# Side-chain replacements in a minibinder for a DUF7344 protein

The target is a DUF7344 domain-containing protein from Natronosalvus.

Target sequence: MTTNIPSPALFEQAGEVTSTFDLLADQRRRVVVRYLEETTGPATLGELAEEISVRESSGRLHSISDHADAQHDHLRSITISLHHVHIPKLADADAIDYDPETKTALLTETGERIAARMDAICGEPRDTYDRSS

Starting binder: MYKEIRRVFRRLLRMVLSGNEEAFYYFREYLGLNSVDDVKYFIRSILKMSDEELEEYFEDEEEREFFEEVIKEFAER

Here is the predicted structure of the unmutated complex.
């Protein structure tokens, strides 16, 4: 399995280095974009991690009393992935403005366009309902 | 510790780029990173940090514990 990674320079020239598809392939990045769109304001890394944690805890009702330490470790893992992967990828794509001093993200105009396309790319038809009025 | 962090993470990057499934599954299991590109992004993020940035980052004990676990897993084999 020698899957050659495409040259970043070629995709950057064609606007495919951080394609919208690759950017939105990860569910956590989709949550970040959606959350920022819905709040229409900045959110801290902690607020984003908490939102992701809540959405990923769908099975927690069966074990709510059992795993406080596991929940804390899960939140830590989400926070690390946001800090080192998801926030940087979104920022590199100009989807968010991120201030590392305050750990605060804000959706850009590019990010708003990405959010509008997210349902079509990920199969969740949200934009279609907004246009029906 | 910072030199060891960089040494371990450079090795991890080489492992992932060569298709090593063990390194990939480790980050998928512990960080929820489901693509090689996201795992590479993570490793490169760590490798870009200066000593001063790592020192400030590790003032958070939980962040330090996580990286110490990674180092133990891959520096010891």
């Amino acid at each position: 399995m020698t899957t050659n990674i495409p040259s970043p320079a070629l995709f950057e020239q064609a606007g495919e280095v951080t394609s919208t598809f690759d950017l939105l392939a990860d569910q956590r990045r989709r949550v970040v974009v959606r959350y920022l769109e819905e709040t229409t304001g900045p959110a801290t890394l902690g607020e984003l991690a908490e939102e992701i944690s809540v959405r990923e805890s769908s099975g927690r009702l069966h074990s709510i009393s059992d795993h406080a330490d596991a929940q804390h470790d899960h939140l830590r893992s989400i926070t690390i992935s946001l800090h080192h992967v998801h926030i940087p990828k979104l920022a590199d794509a100009d989807a968010i403005d991120y201030d590392p001093e305050t750990k605060t993200a804000l959706l850009t105009e590019t990010g708003e366009r990405i959010a509008a396309r997210m349902d079509a790319i990920c199969g969740e038809p949200r934009d279609t309902y907004d246009r029906s009025s | 510790m910072y030199k060891e962090i960089r040494r371990v993470f450079r090795r991890l990057l080489r492992m992932v780029l060569s298709g090593n499934e063990e390194a990939f599954y480790y980050f998928r299991e512990y960080l929820g990173l489901n693509s090689v590109d996201d795992v590479k992004y993570f490793i490169r993020s760590i490798l870009k940090m200066s000593d001063e940035e790592l020192e400030e980052y590790f003032e958070d004990e939980e962040e330090r514990e996580f990286f110490e676990e990674v180092i133990k897993e891959f520096a010891e084999r």

All structures and outcomes here are computed, so each gain or loss describes a predicted interface that no experiment has tested.

## L31R + L33I

L31R + L33I gives a large predicted loss against the starting design. Binder position 31 stays against target I80, but its backbone hydrogen bond moves from target R28 to S77. I33, like the leucine, touches target V85. A charge beside nonpolar I80 may be costly, though neither replacement is isolated.

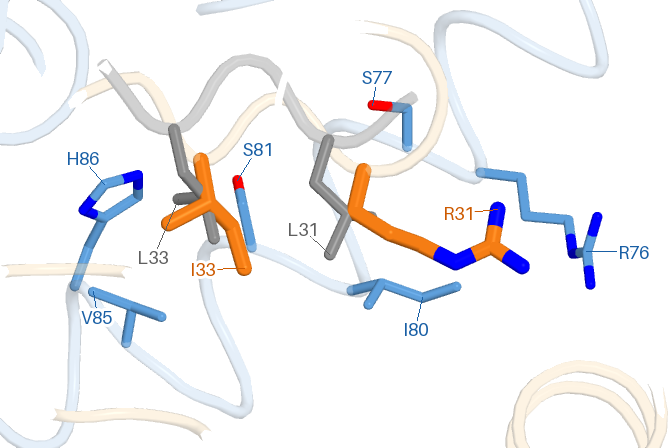
L31R + L33I near target S77, I80 and V85, with old side chains gray, new ones orange and target residues blue. Dashes in these pictures mark polar contacts in a single prediction; some don't hold up in repeat predictions, and the text doesn't count them.

## S45R + E62Q

S45R + E62Q brings a predicted gain and is carried forward. In binder helix 3, R45 gives up serine's hydrogen bond to target H84 but lies against both H84 and P88. In helix 5, Q62 keeps the hydrogen bond to target H72 and the contact with R76. Arginine's longer reach may be what helps.

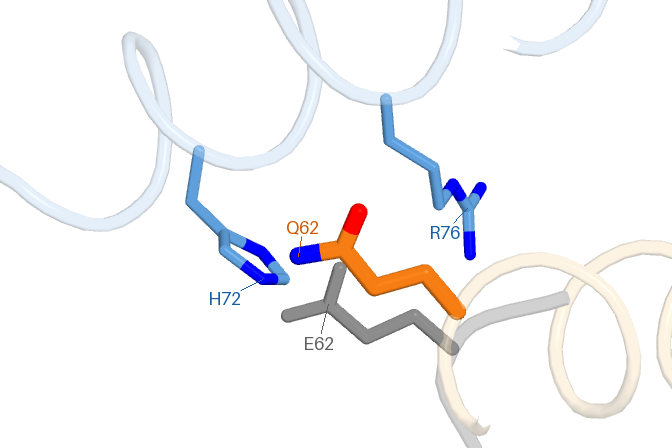
E62Q beside target H72 and R76.

## Q62N + E63M

With Q62N + E63M, the predicted loss is large. The shorter N62 drops the hydrogen bond to target H72, and M63 trades glutamate's hydrogen bond to target H83 for packing against H84. Binder F66 also leaves target I80, suggesting a wider disturbance of helix 5.

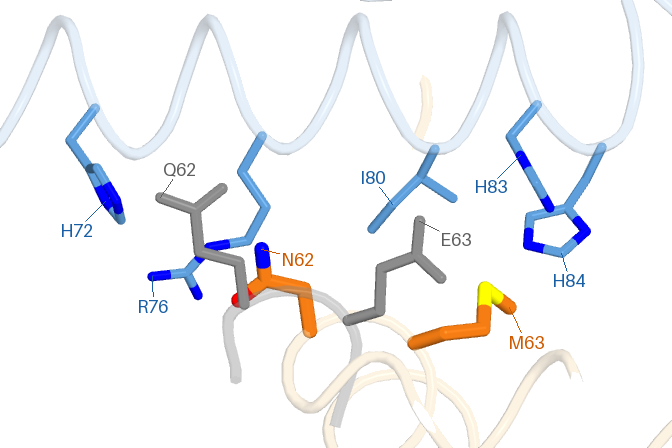
Q62N + E63M with target H72, R76, H83 and H84.

## N34H + D37W

N34H + D37W leaves the prediction essentially unchanged and is not kept. Binder loop residue N34 only grazes target D26, and H34 has no lasting partner. W37 merely brushes target D22, so both positions appear peripheral.

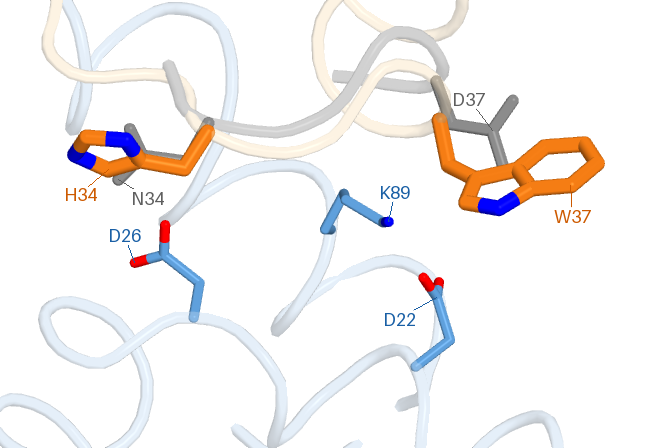
N34H + D37W near target D22, D26 and K89.

## M1I + F9L + Q62N

A predicted loss follows from M1I + F9L + Q62N. Binder positions 1 and 9 stay off the interface, while N62 again lacks the hydrogen bond to target H72. Either that missing bond or changes within the binder's fold could be responsible.

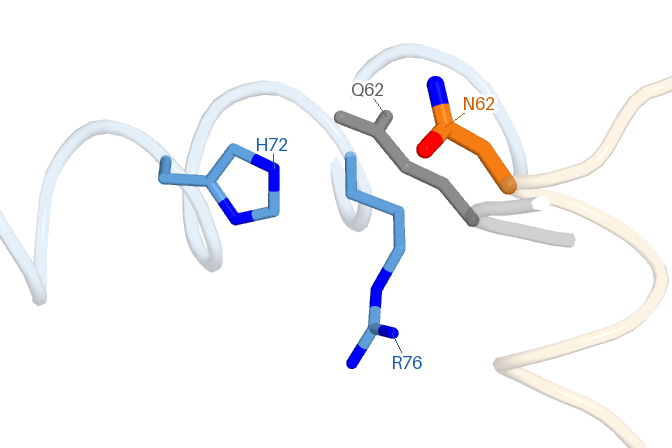
Q62N beside target H72 and R76.

## D38N + F66Y

The D38N + F66Y variant shows a large predicted loss. In helix 3, D38 forms salt bridges with target R29 and K89; neutral N38 instead hydrogen-bonds to target D26 and R29. Y66 loses phenylalanine's contact with target I80. Both the charge pairing and the nonpolar packing plausibly matter.

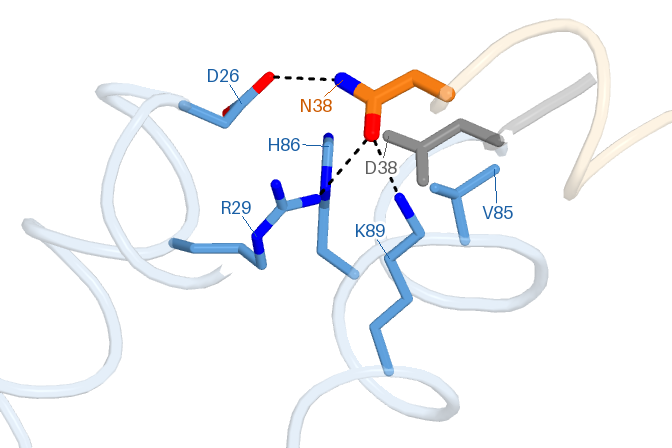
D38N among target D26, R29, V85 and K89.

## G32L + E63L

G32L + E63L produces a large predicted loss. Loop residue L32 rests on target R28, which glycine only skims, and L63 exchanges the hydrogen bond to target H83 for contact with I80. The added packing may not repay the lost bond and glycine's backbone freedom.

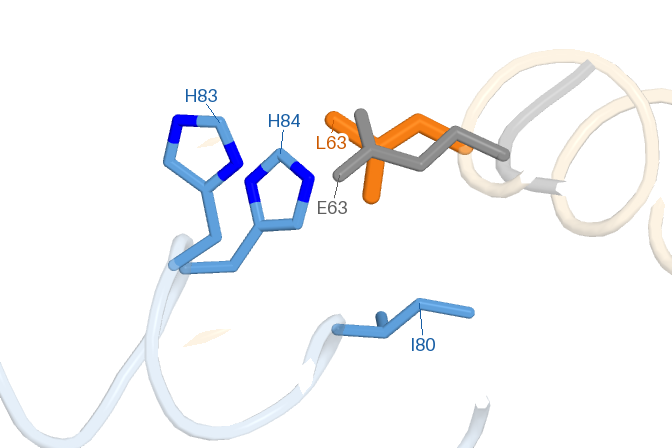
E63L near target I80, H83 and H84.

## E63D + F66V

For E63D + F66V, the result is a large predicted loss. D63 keeps the charge but loses the hydrogen bond to target H83, probably because it is shorter. The smaller V66 still meets target I80, while binder E69 loses its salt bridge to target R76.

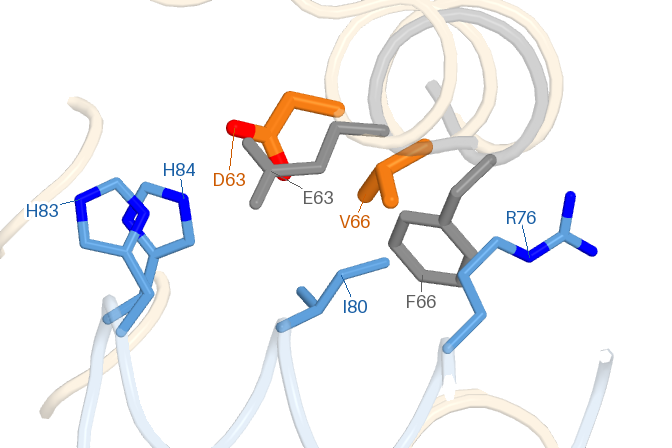
E63D + F66V with target R76, I80, H83 and H84.

## Y30Q + F58Y + Q62N

Y30Q + F58Y + Q62N yields a predicted gain and becomes the best design so far. Q30 in helix 2 retains the backbone hydrogen bond to target S77, position 58 in helix 4 stays off the interface, and N62 loses the bond to target H72. These contacts do not explain the gain, but that bond appears dispensable here.

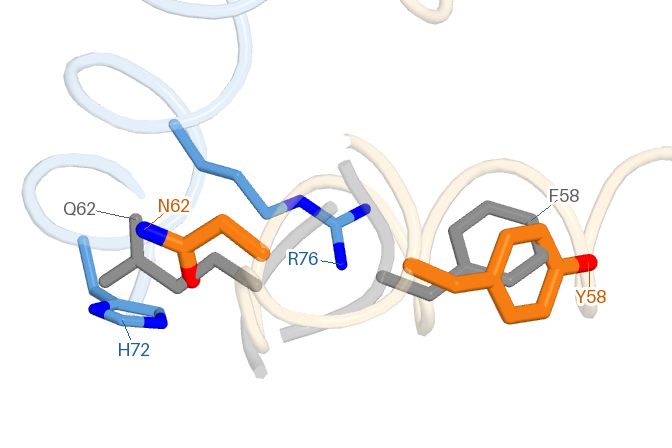
Q62N and F58Y, with target H72 and R76.

## N62E + E63M

N62E + E63M registers a predicted loss. Binder position 62 lies against target R76 either way. E63, which now hydrogen-bonds to both target H83 and H84, gives way to a methionine resting on target I80. Losing those polar links is the likelier cause.

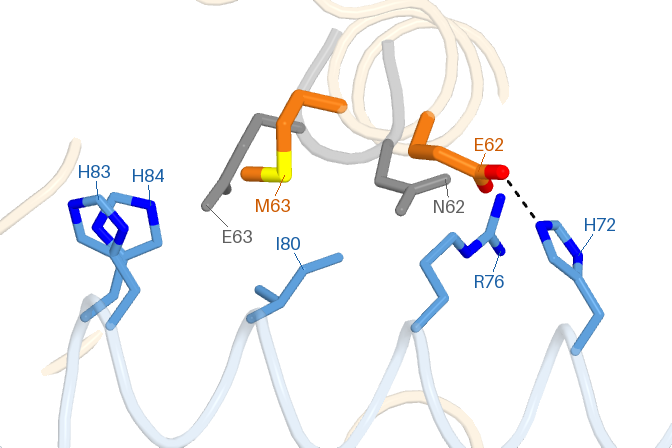
N62E + E63M near target R76, I80, H83 and H84.

## D37Y + F66E

D37Y + F66E leads to a large predicted loss. Y37 removes a like-charge pairing with target D22, which in principle should help. E66 still touches target I80, but putting a carboxylate where an aromatic ring met this nonpolar side chain may outweigh any relief.

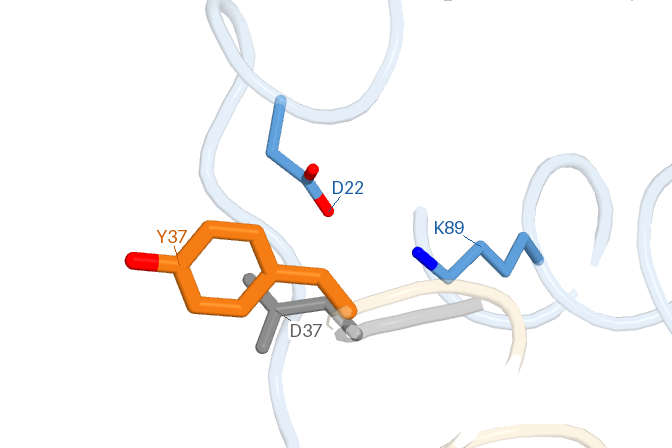
D37Y near target D22 and K89.

## L31A + E63T

The predicted loss from L31A + E63T is large. A31 still contacts target I80 but loses the backbone hydrogen bond to target R28. T63 touches target H84 without bonding to either histidine. Both side chains may be too short for their sites.

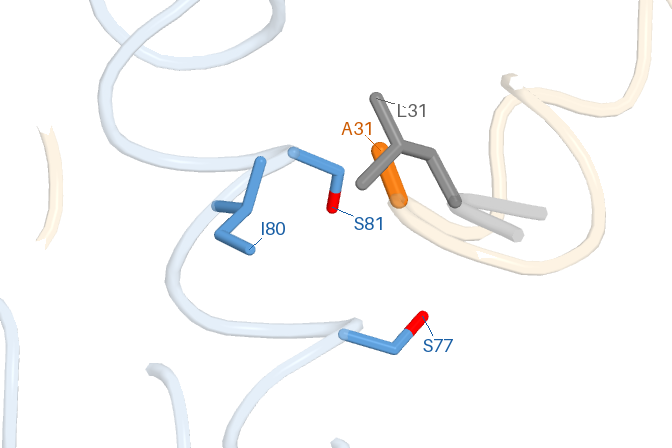
L31A beside target S77, I80 and S81.

## L31H + D38E + E63L

L31H + D38E + E63L comes out as a large predicted loss. The original residues engage target R28 and I80, R29 and K89, and H83 and H84, respectively. The variant cannot be placed reliably on the target, so its contacts are unknown.

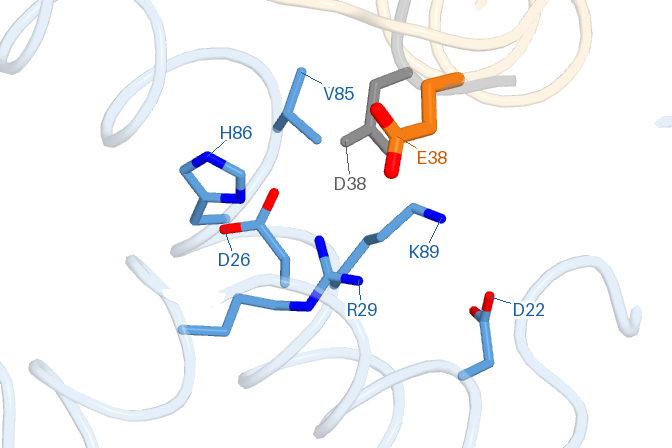
D38E with target D22, D26, R29 and K89.

## D38F + Y57H + E63T

A large predicted loss accompanies D38F + Y57H + E63T, and its binding arrangement is uncertain. Phenylalanine cannot reproduce the salt bridges of binder D38, while Y57 in helix 4 and E63 both supply hydrogen bonds to target H84 before replacement. Disturbing both patches may be too much.

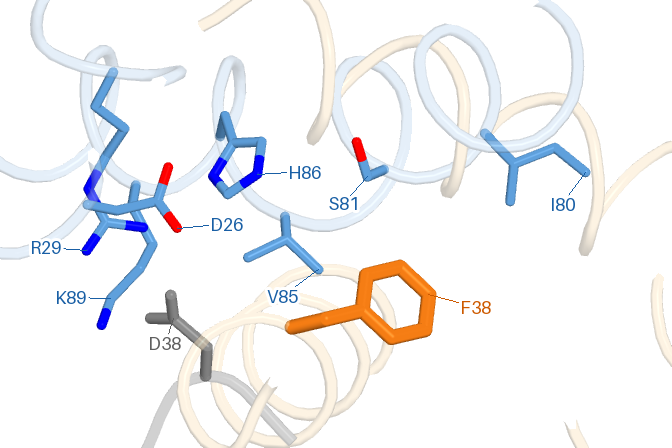
D38F overlaid on the earlier design's pose, near target R29, V85 and K89.

## V16L + M49Y

V16L + M49Y makes a predicted gain, and both replacements are kept. Position 16 in helix 1 has no lasting target contact in either form. Loop residue M49 only grazes target H84, whereas Y49 lies against it and adds a hydrogen bond. Tyrosine's ring and hydroxyl offer a plausible explanation, though L16 may contribute through the fold.

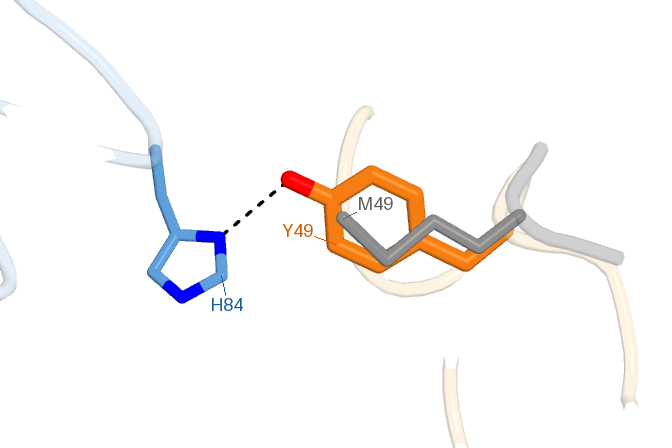
M49Y beside target H84.

## L33I + Y41M

L33I + Y41M incurs a large predicted loss. Beforehand, binder L33 touches target V85, and Y41 in helix 3 spans target V85, P88 and K89 while hydrogen-bonding to D92. Methionine lacks the ring and hydroxyl for that role, but the modelled complex is too uncertain to show new contacts.

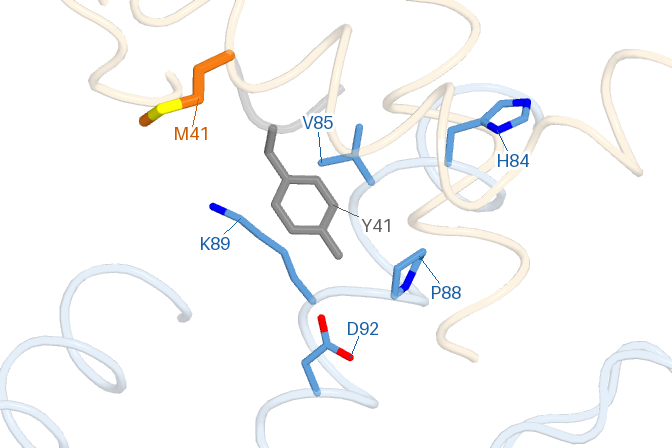
Y41M overlaid on the earlier design's pose, near target V85, P88, K89 and D92.

## G32V + L33I

The outcome for G32V + L33I is a large predicted loss, with no dependable placement on the target. In the best design so far, G32 skims target R28 and L33 meets target V85. Two adjacent beta-branched residues may strain this binder loop.

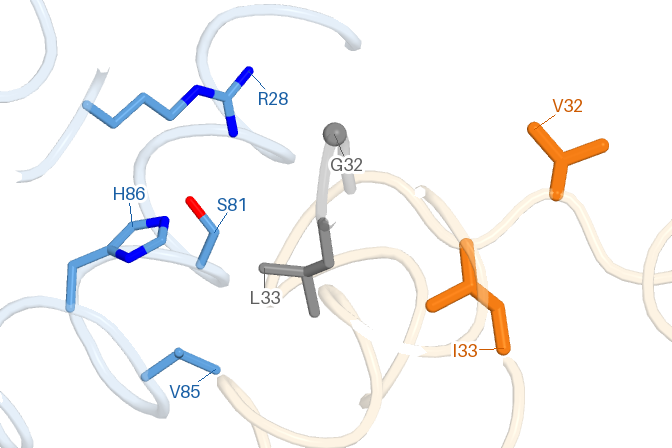
G32V + L33I overlaid on the earlier design's pose, near target R28 and V85.

## L31Q + D38E + F67M

L31Q + D38E + F67M results in a predicted loss. Q31 keeps its links to target R28 and I80 but no longer lies against S77. E38 preserves both salt bridges yet leaves target V85, and M67 loses a faint contact with target H84. Close fit may therefore matter alongside charge.

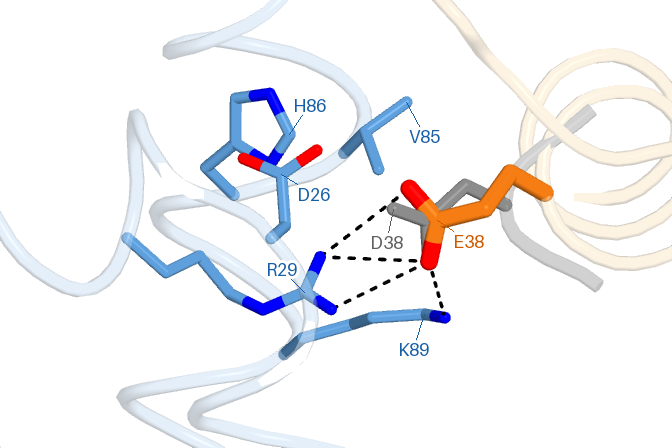
D38E among target D26, R29, V85 and K89.

## S45R + Y30Q + F58Y + E62N + V16L + M49Y

The best design overall combines these replacements, with position 62 passing through glutamine on the way. It shows a large predicted gain over the start, and its modelled interface is confident.

Final binder: MYKEIRRVFRRLLRMLLSGNEEAFYYFREQLGLNSVDDVKYFIRRILKYSDEELEEYYEDENEREFFEEVIKEFAER

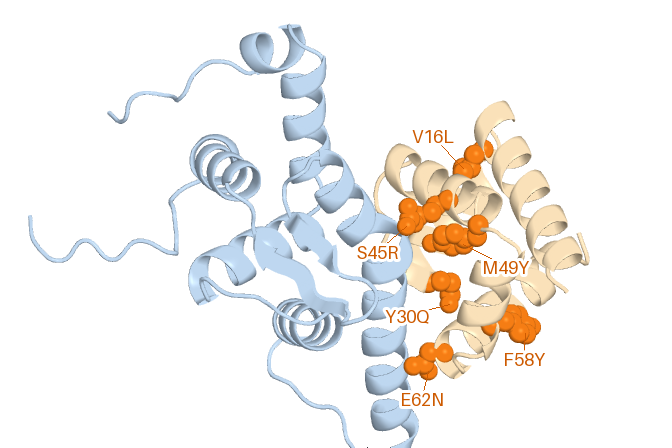
The whole final complex, with the target pale blue, the binder pale orange and side chains that differ from the start as orange spheres.

## What the predictions favor

Replacements always come in groups here, so preferences at single positions are inferences. The predictions favor surrounding target H83 and H84 with side chains that pack and hydrogen-bond: binder Y49 bonds to H84 and E63 to both, supported by F42, R45, I46 and Y57.

Target I80 suits the large nonpolar binder residues L31 and F66. Target V85 and P88 suit the ring of binder Y41, which also bonds to target D92, while binder L33 adds cover on V85. Short, acidic binder D38 pairs with target R29 and K89, and binder E65 with target R76. Binder positions 34, 37 and 62 appear more permissive.

The changes to avoid in the binder are shortening E63 or making it nonpolar, neutralizing or lengthening D38, putting small or polar residues at 31 or 66, removing the ring at 41, and adding bulk or beta-branching to the G32–L33 loop.